Biochemist: The target is a lipocalin-like domain-containing protein from Hymenobacter: MTDLTSLYDVNLPALAATQLLGPWRIVQLRAAPAAEPLWGEATHLHLDADTLRLQSNDSPPLSGTWHLQRHAQLGQPFLVLHLPDGSAQALITRLRRSPDGSVRQMVLYFQSGLELQLTHP

The starting minibinder is: MSLKELAEYLGVALDTAIYIFYRAGDKKLVEKAKKYAAIVDEALRTGEYEKLFREHREDFKKLLREGAKKDPEKAEGFREMEAML

The predicted pose of the binder on its target:
Amino acid sequence: MTDLTSLYDVNLPALAATQLLGPWRIVQLRAAPAAEPLWGEATHLHLDADTLRLQSNDSPPLSGTWHLQRHAQLGQPFLVLHLPDGSAQALITRLRRSPDGSVRQMVLYFQSGLELQLTHP
Amino acid sequence: MSLKELAEYLGVALDTAIYIFYRAGDKKLVEKAKKYAAIVDEALRTGEYEKLFREHREDFKKLLREGAKKDPEKAEGFREMEAML
Repeated sequence: MTDLTSLYDVNLPALAATQLLGPWRIVQLRAAPAAEPLWGEATHLHLDADTLRLQSNDSPPLSGTWHLQRHAQLGQPFLVLHLPDGSAQALITRLRRSPDGSVRQMVLYFQSGLELQLTHP
Repeated sequence: MSLKELAEYLGVALDTAIYIFYRAGDKKLVEKAKKYAAIVDEALRTGEYEKLFREHREDFKKLLREGAKKDPEKAEGFREMEAML
């Protein structure tokens, strides 16, 4: 079992979408100043090749699509997330992984100011 | 590059700057950048791209320059984005 203290930062400019696949448990690092109805209540995110499932407190799971983009000038990776209730974009501000990739953490920052830490498994 | 694409790129660049200003603890820049990011978002909904750049280009440039000052790793990208406006 990989020790969490041995997580290494992934080079964000070289981030590949396959590194984001799988189930993620969500911890809110910072609440948005105004209510964020979908992502502010999210507890789990499941990313497959082009689909996502979002689980939230007190709401049915939602399904949608996602893809990774990278800002051509800044090199900043971000996610484009499409759900039935609307779309969102989130910067990927950190991705860390264990040497064998079995444990991963990423941080998403939304325009609303919402900041989420996602942990795999 | 179309004006729509330029506005989309600017929107992401402003979101990136907001995060940089947030991490730097500069609350005034965070609030200013959020105002202009919302203006970009509105233009993307309405399609009024010429008006967006005509009315706010200098404010966008100022914010991009502030991003460059705060983040040396992204400074060249911010200057390149500014030059496109």

Structural biologist: Every structure and outcome here is a computed view of the interface, with no laboratory measurement behind it.

Biochemist: The first step gives the binder methionine in place of Tyr19, which rests on target Thr93 and Tyr109, and asparagine in place of Ala37, which grazes target Gln111. What happens?

Structural biologist: Predicted binding is reduced, so the starting design remains our template, the best so far. Met19 keeps both partners and Asn37 hydrogen-bonds to Gln111, but binder Asp15, Thr16 and Tyr22 each lose some packing. Despite gains elsewhere, the aromatic ring may be missed.

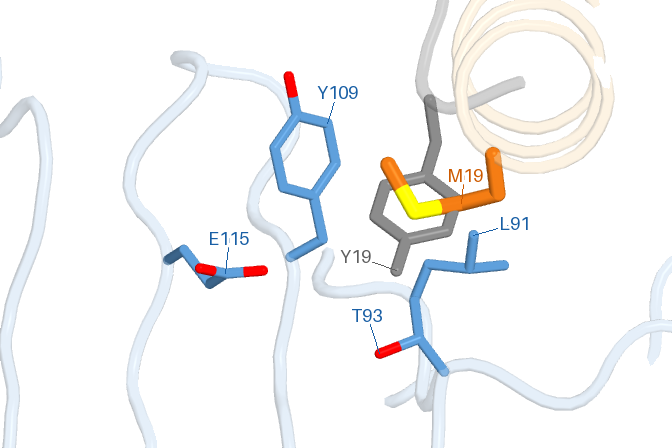
Methionine in place of Tyr19 near target Thr93 and Tyr109, with the old side chain gray, the new orange and target residues blue. Here and below, any dashes link polar atoms that lie close in one sampled model; some don't hold up in repeat predictions, and the text doesn't count them.

Biochemist: What about glycine in place of Ala37, with threonine in place of Glu80, which lies against target Gln73?

Structural biologist: Predicted binding is essentially unchanged, and neither is kept. Gly37 still skims target Gln111 and Thr80 meets Gln73, suggesting that this contact needs no negative charge.

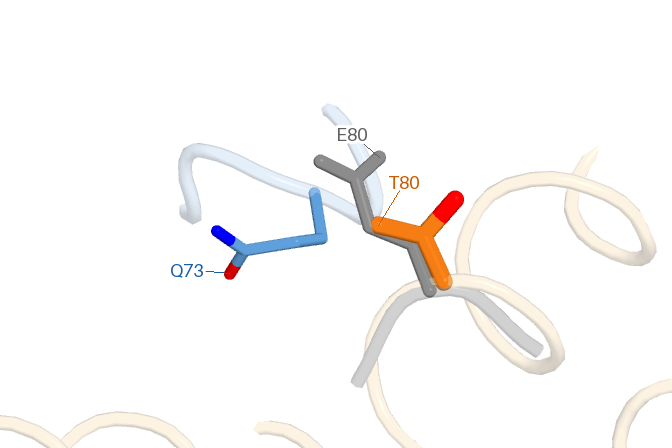
Threonine in place of Glu80, beside target Gln73.

Biochemist: And isoleucine in place of Ala13, which only brushes target His71 and Leu74?

Structural biologist: The modelled interface deteriorates sharply, leaving no reliable placement for the binder. A branched side chain probably cannot fit where the methyl group sits.

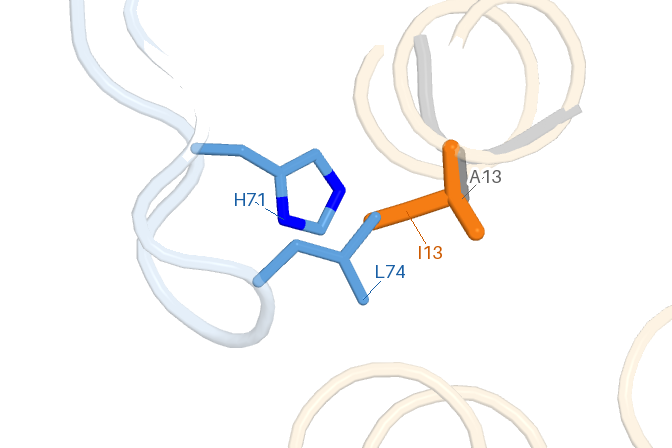
Isoleucine in place of Ala13, with target His71 and Leu74.

Biochemist: Binder Val12 nestles against target His71 and Phe78. How does histidine in place of Val12 fare?

Structural biologist: It is expected to reduce affinity greatly, and the binder's position becomes uncertain. The imidazole may be too bulky between those rings.

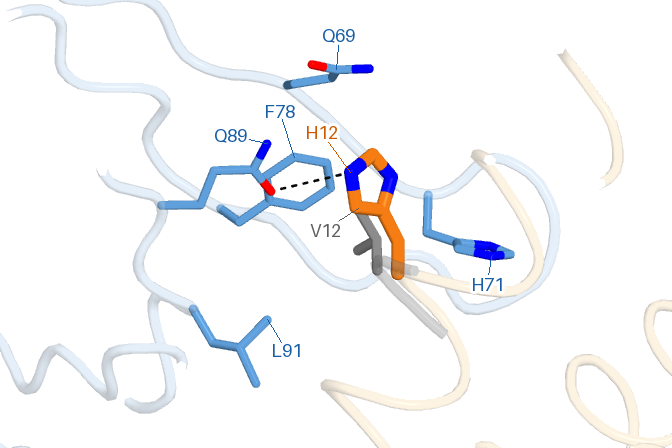
Histidine in place of Val12, near target His71 and Phe78.

Biochemist: Next come valine in place of Ile18, which contacts target Tyr109, and glutamate in place of Asp41, which hydrogen-bonds to target Gln111.

Structural biologist: The pair is predicted to impair binding. Val18 hardly reaches Tyr109, Glu41 loses the hydrogen bond, and binder Tyr22 comes off target Arg30. One side chain may be too short and the other poorly aligned, but their effects cannot be separated.

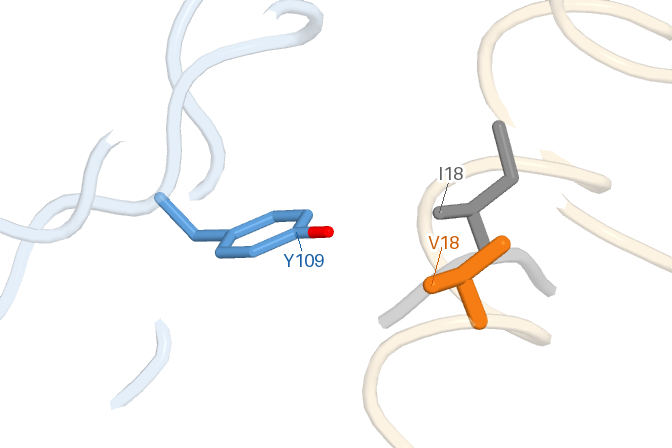
Valine in place of Ile18, beside target Tyr109.

Biochemist: Suppose we take tyrosine in place of Val12, by target His71 and Phe78, and serine in place of Glu80, by target Gln73?

Structural biologist: Predicted binding is much reduced, with no dependable pose. Given the histidine result, I suspect another oversized ring at position 12, though serine could contribute.

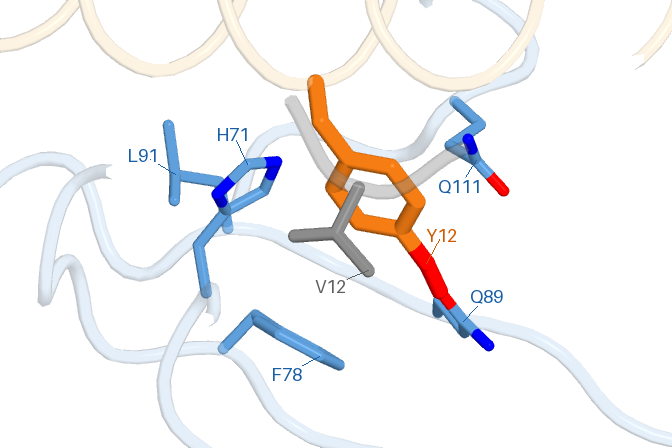
Tyrosine in place of Val12, near target His71, Phe78 and Gln89.

Biochemist: In the binder's fourth helix, Phe78 leans on target Leu74, while Met81 just reaches target His71 and Gln73. What about leucine in place of each?

Structural biologist: The modelled interface deteriorates badly, and the docking is unresolved. Losing the broad phenyl ring might undermine packing around Leu74, but either change could be responsible.

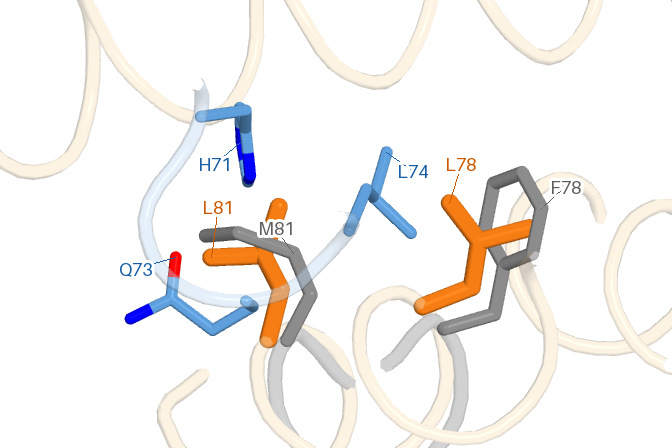
Leucine in place of both Phe78 and Met81, with target His71, Gln73 and Leu74.

Biochemist: Now leucine in place of Tyr19, on target Thr93 and Tyr109, plus arginine in place of Lys34, whose positive charge lies near target Arg30?

Structural biologist: They are expected to reduce affinity severely, and no trustworthy arrangement emerges. Arginine preserves the like-charge pairing, and both variants lacking Tyr19 do worse, which hints that its ring matters.

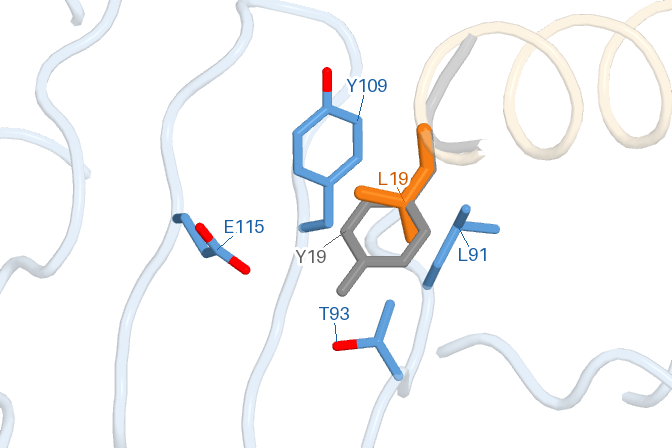
Leucine in place of Tyr19, near target Thr93 and Tyr109.

Biochemist: What of isoleucine in place of Thr16, which touches target Leu74 and Gln76, with leucine in place of Met81, at the fringe of target His71 and Gln73?

Structural biologist: The modelled interface improves, and this becomes the template. Ile16 keeps both contacts and adds target His71 and Leu91, while Leu81 settles against Gln73. Extra nonpolar surface plausibly fills this greasy patch, though the credit is shared. Leu81 being acceptable here also points to binder Phe78 in the earlier double-leucine result.

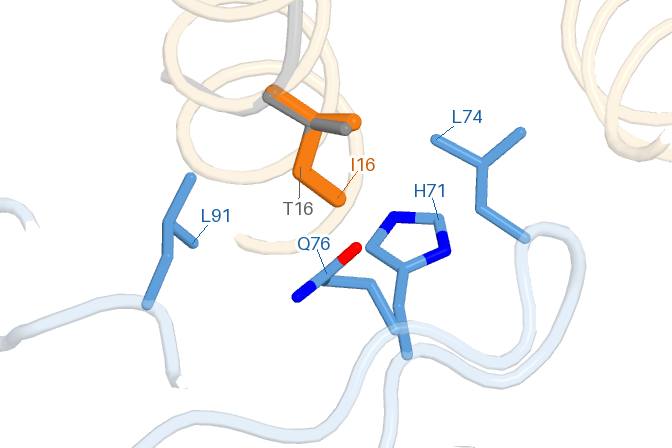
Isoleucine in place of Thr16, among target His71, Leu74, Gln76 and Leu91.

Biochemist: Binder Tyr9 has a backbone hydrogen bond with target His71 and lies against target Ala72 and Gln73; binder Asp71, in a loop, has no lasting partner on the target. What about arginine in place of Tyr9 and methionine in place of Asp71?

Structural biologist: Predicted binding is improved, and both enter the template. Arg9 retains only the backbone bond, and Met71 stays clear of the target. Binder Lys74 trades contact with target Gln76 for a hydrogen bond to the backbone of target Leu74. These contacts do not readily explain the gain.

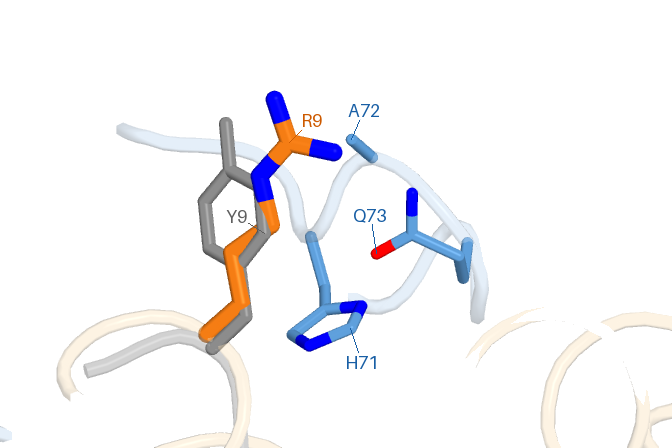
Arginine in place of Tyr9, beside target His71, Ala72 and Gln73.

Biochemist: Binder Ile18 now only skims target Tyr109 and Gln111. And glutamine in place of Ile18?

Structural biologist: That is expected to enhance affinity, and it joins the template. Gln18 lies against Tyr109 and hydrogen-bonds both to it and to the Gln111 backbone. Binder Lys34 also gains packing and a backbone hydrogen bond at target Ser112. The longer side chain, tipped with an amide, seems to reach polar groups that isoleucine and valine cannot satisfy.

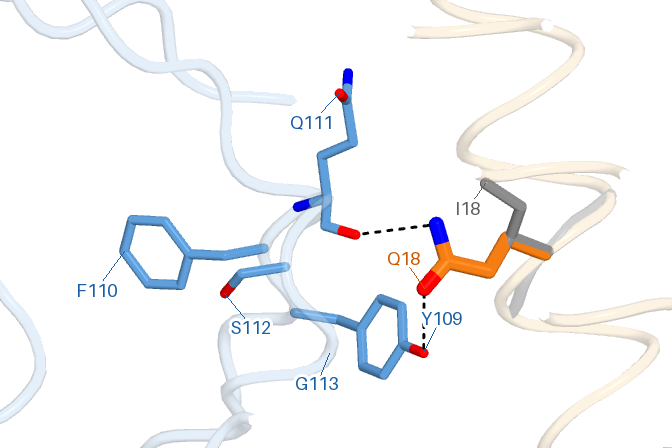
Glutamine in place of Ile18, with target Tyr109, Gln111 and Ser112.

Biochemist: Then histidine in place of Gly77, which brushes target Gln73 and Leu74, and tyrosine in place of Leu81, which rests on Gln73?

Structural biologist: They are predicted to impair binding heavily, leaving the binder's orientation in doubt. Two added rings probably crowd this target loop.

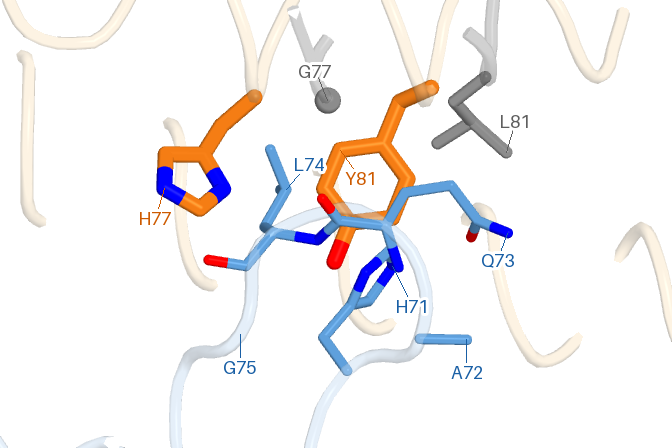
Histidine in place of Gly77 and tyrosine in place of Leu81, with target Gln73 and Leu74.

Biochemist: How about threonine in place of Val12, against target His71 and Phe78, with tyrosine in place of Asp41, the hydrogen-bond partner of target Gln111?

Structural biologist: Predicted binding holds about level, so the template stands. Thr12, shaped like valine, keeps both contacts and hydrogen-bonds to target Gln89. Tyr41 lies against Gln111, but that residue's bonds to binder positions 15 and 41 disappear. Gains and losses may cancel.

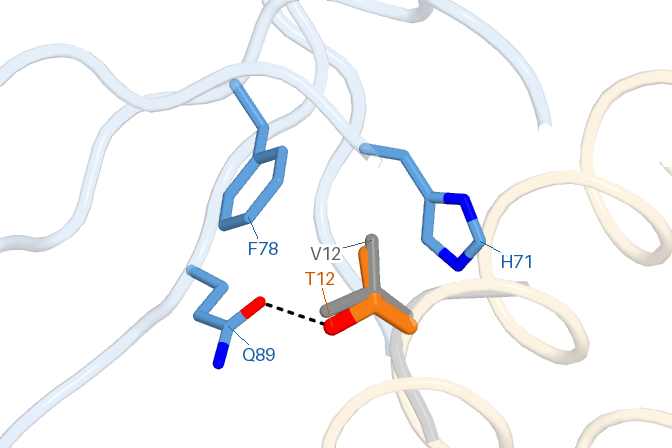
Threonine in place of Val12, near target His71, Phe78 and Gln89.

Biochemist: Binder Asp15 touches and hydrogen-bonds to target Gln111, and binder Lys74 bonds to the backbone of target Leu74. What does leucine in place of each do?

Structural biologist: The modelled interface is about as good, and neither is adopted. Leu15 contacts target Gln89, Leu91, Tyr109 and Gln111, while the binder's new Leu74 meets target Leu74 and Gln76. Wider packing apparently offsets the lost hydrogen bonds.

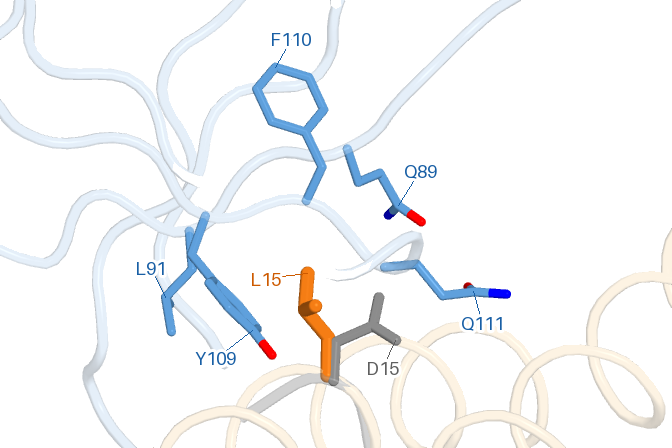
Leucine in place of Asp15, among target Gln89, Leu91, Tyr109 and Gln111.

Biochemist: And leucine in place of Lys34, which touches target Ser112 and bonds to its backbone, with serine in place of Asp41, bonded to target Gln111?

Structural biologist: Expected affinity is similar, so the template stays. Leu34 makes only glancing contact, but Ser41 preserves the hydrogen bond and binder Asp15 picks up target Leu91. A small hydroxyl seems sufficient at position 41.

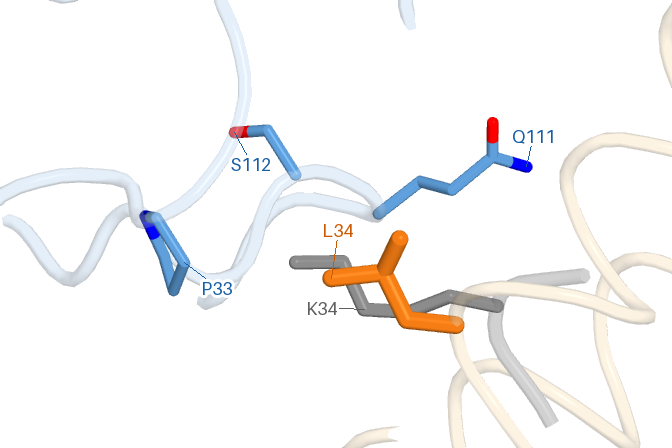
Leucine in place of Lys34, near target Gln111 and Ser112.

Biochemist: What about glycine in place of Lys34, by target Ser112, and lysine in place of Glu80, on target Gln73?

Structural biologist: Again, predicted binding is roughly unchanged, and neither carries forward. Gly34 loses steady contact and Lys80 scarcely meets Gln73, while binder Lys74 gains a hydrogen bond to target Gln76. Both altered positions look peripheral.

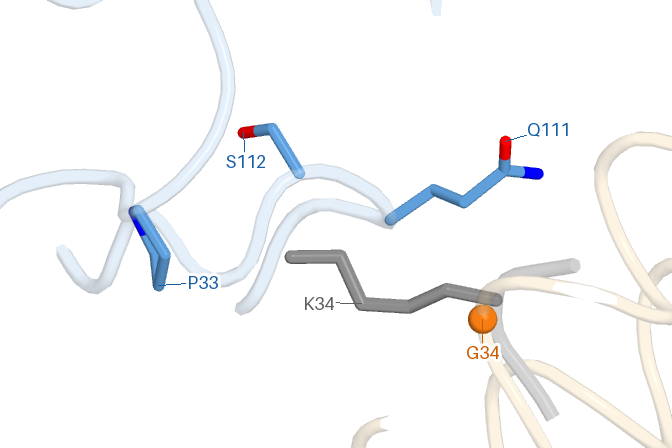
Glycine in place of Lys34, near target Gln111 and Ser112.

Biochemist: And asparagine in place of Lys34 alone, at that same Ser112 contact?

Structural biologist: The modelled interface is comparable, and we keep the template. Asn34 bonds to the backbone of target Gln111 instead, probably an even exchange.

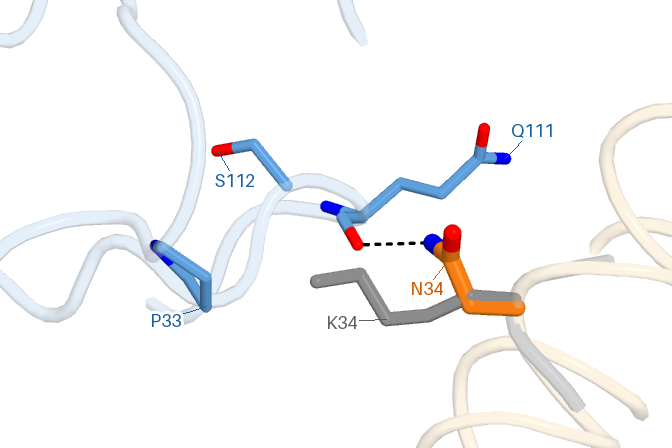
Asparagine in place of Lys34, near target Gln111 and Ser112.

Biochemist: What follows from serine in place of Phe78, which lies on target Leu74, and proline in place of Leu81, on target Gln73?

Structural biologist: Predicted binding is drastically reduced. Neither new residue holds on to the target, and binder Tyr22, Lys74 and Glu80 lose contacts too. Serine removes hydrophobic bulk and proline disrupts helices, so the fourth helix likely loosens.

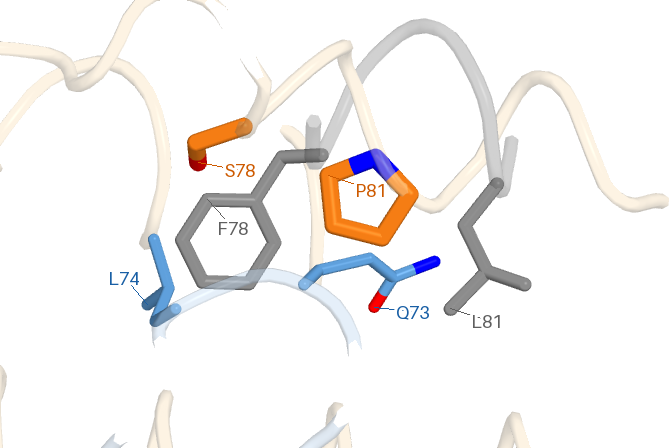
Serine in place of Phe78 and proline in place of Leu81, with target Gln73 and Leu74.

Biochemist: And glutamine in place of Asp15, which touches and hydrogen-bonds to target Gln111?

Structural biologist: Predicted binding is practically the same, so it is not retained. Gln15 forms backbone hydrogen bonds with target Gln89 and Tyr109 and contacts target Leu91 and Gln111. This position seems to accept several chemistries equally.

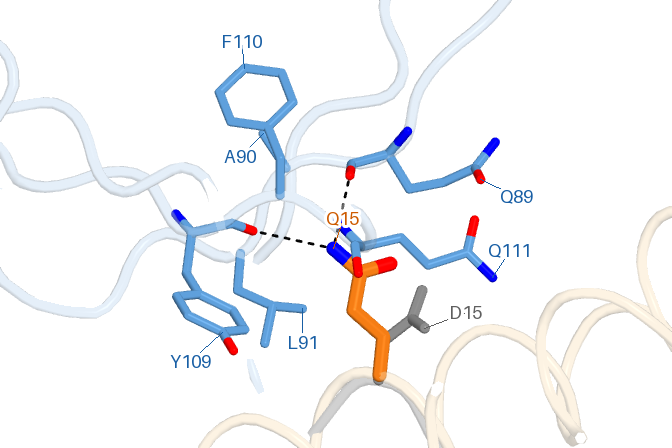
Glutamine in place of Asp15, among target Gln89, Leu91, Tyr109 and Gln111.

Biochemist: Which design is best overall?

Structural biologist: The template carrying Arg9, Ile16, Gln18, Met71 and Leu81. Its interface is confidently modelled, and its predicted binding is far better than the starting design's. Its sequence is: MSLKELAERLGVALDIAQYIFYRAGDKKLVEKAKKYAAIVDEALRTGEYEKLFREHREDFKKLLREGAKKMPEKAEGFRELEAML

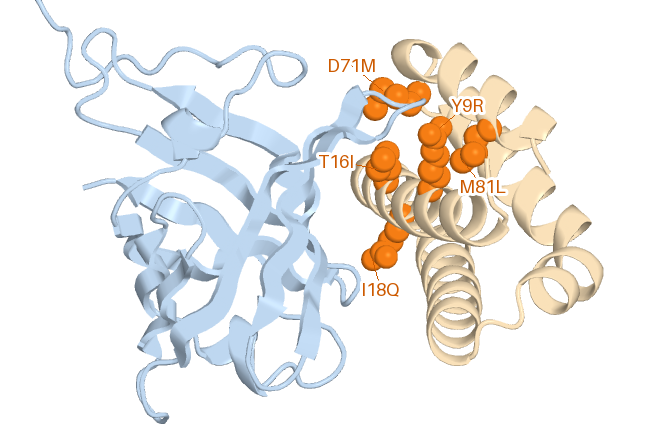
The whole final complex, with the target pale blue, the binder pale orange and side chains differing from the start as orange spheres.

Biochemist: So what does this target want from a binder?

Structural biologist: The predictions favor a closely fitted first helix. Position 12 suits a small branched residue against target His71 and Phe78, position 16 a hydrophobic one reaching target Leu74 and Leu91, and position 18 an amide bonding to target Tyr109 and Gln111. Binder Tyr19 and Tyr22 supply rings around Tyr109, with Tyr22 also hydrogen-bonding to target Glu115, though it is never varied.

On the fourth helix, they favor binder Phe78 and Leu81 against target Leu74 and Gln73. Binder positions 15, 34, 41 and 80 are more forgiving, and extra contacts there need not raise predicted affinity. They disfavor rings at position 12, bulk at 13, paired rings at 77 and 81, and combinations that remove Tyr19 or Phe78 or put proline in the fourth helix.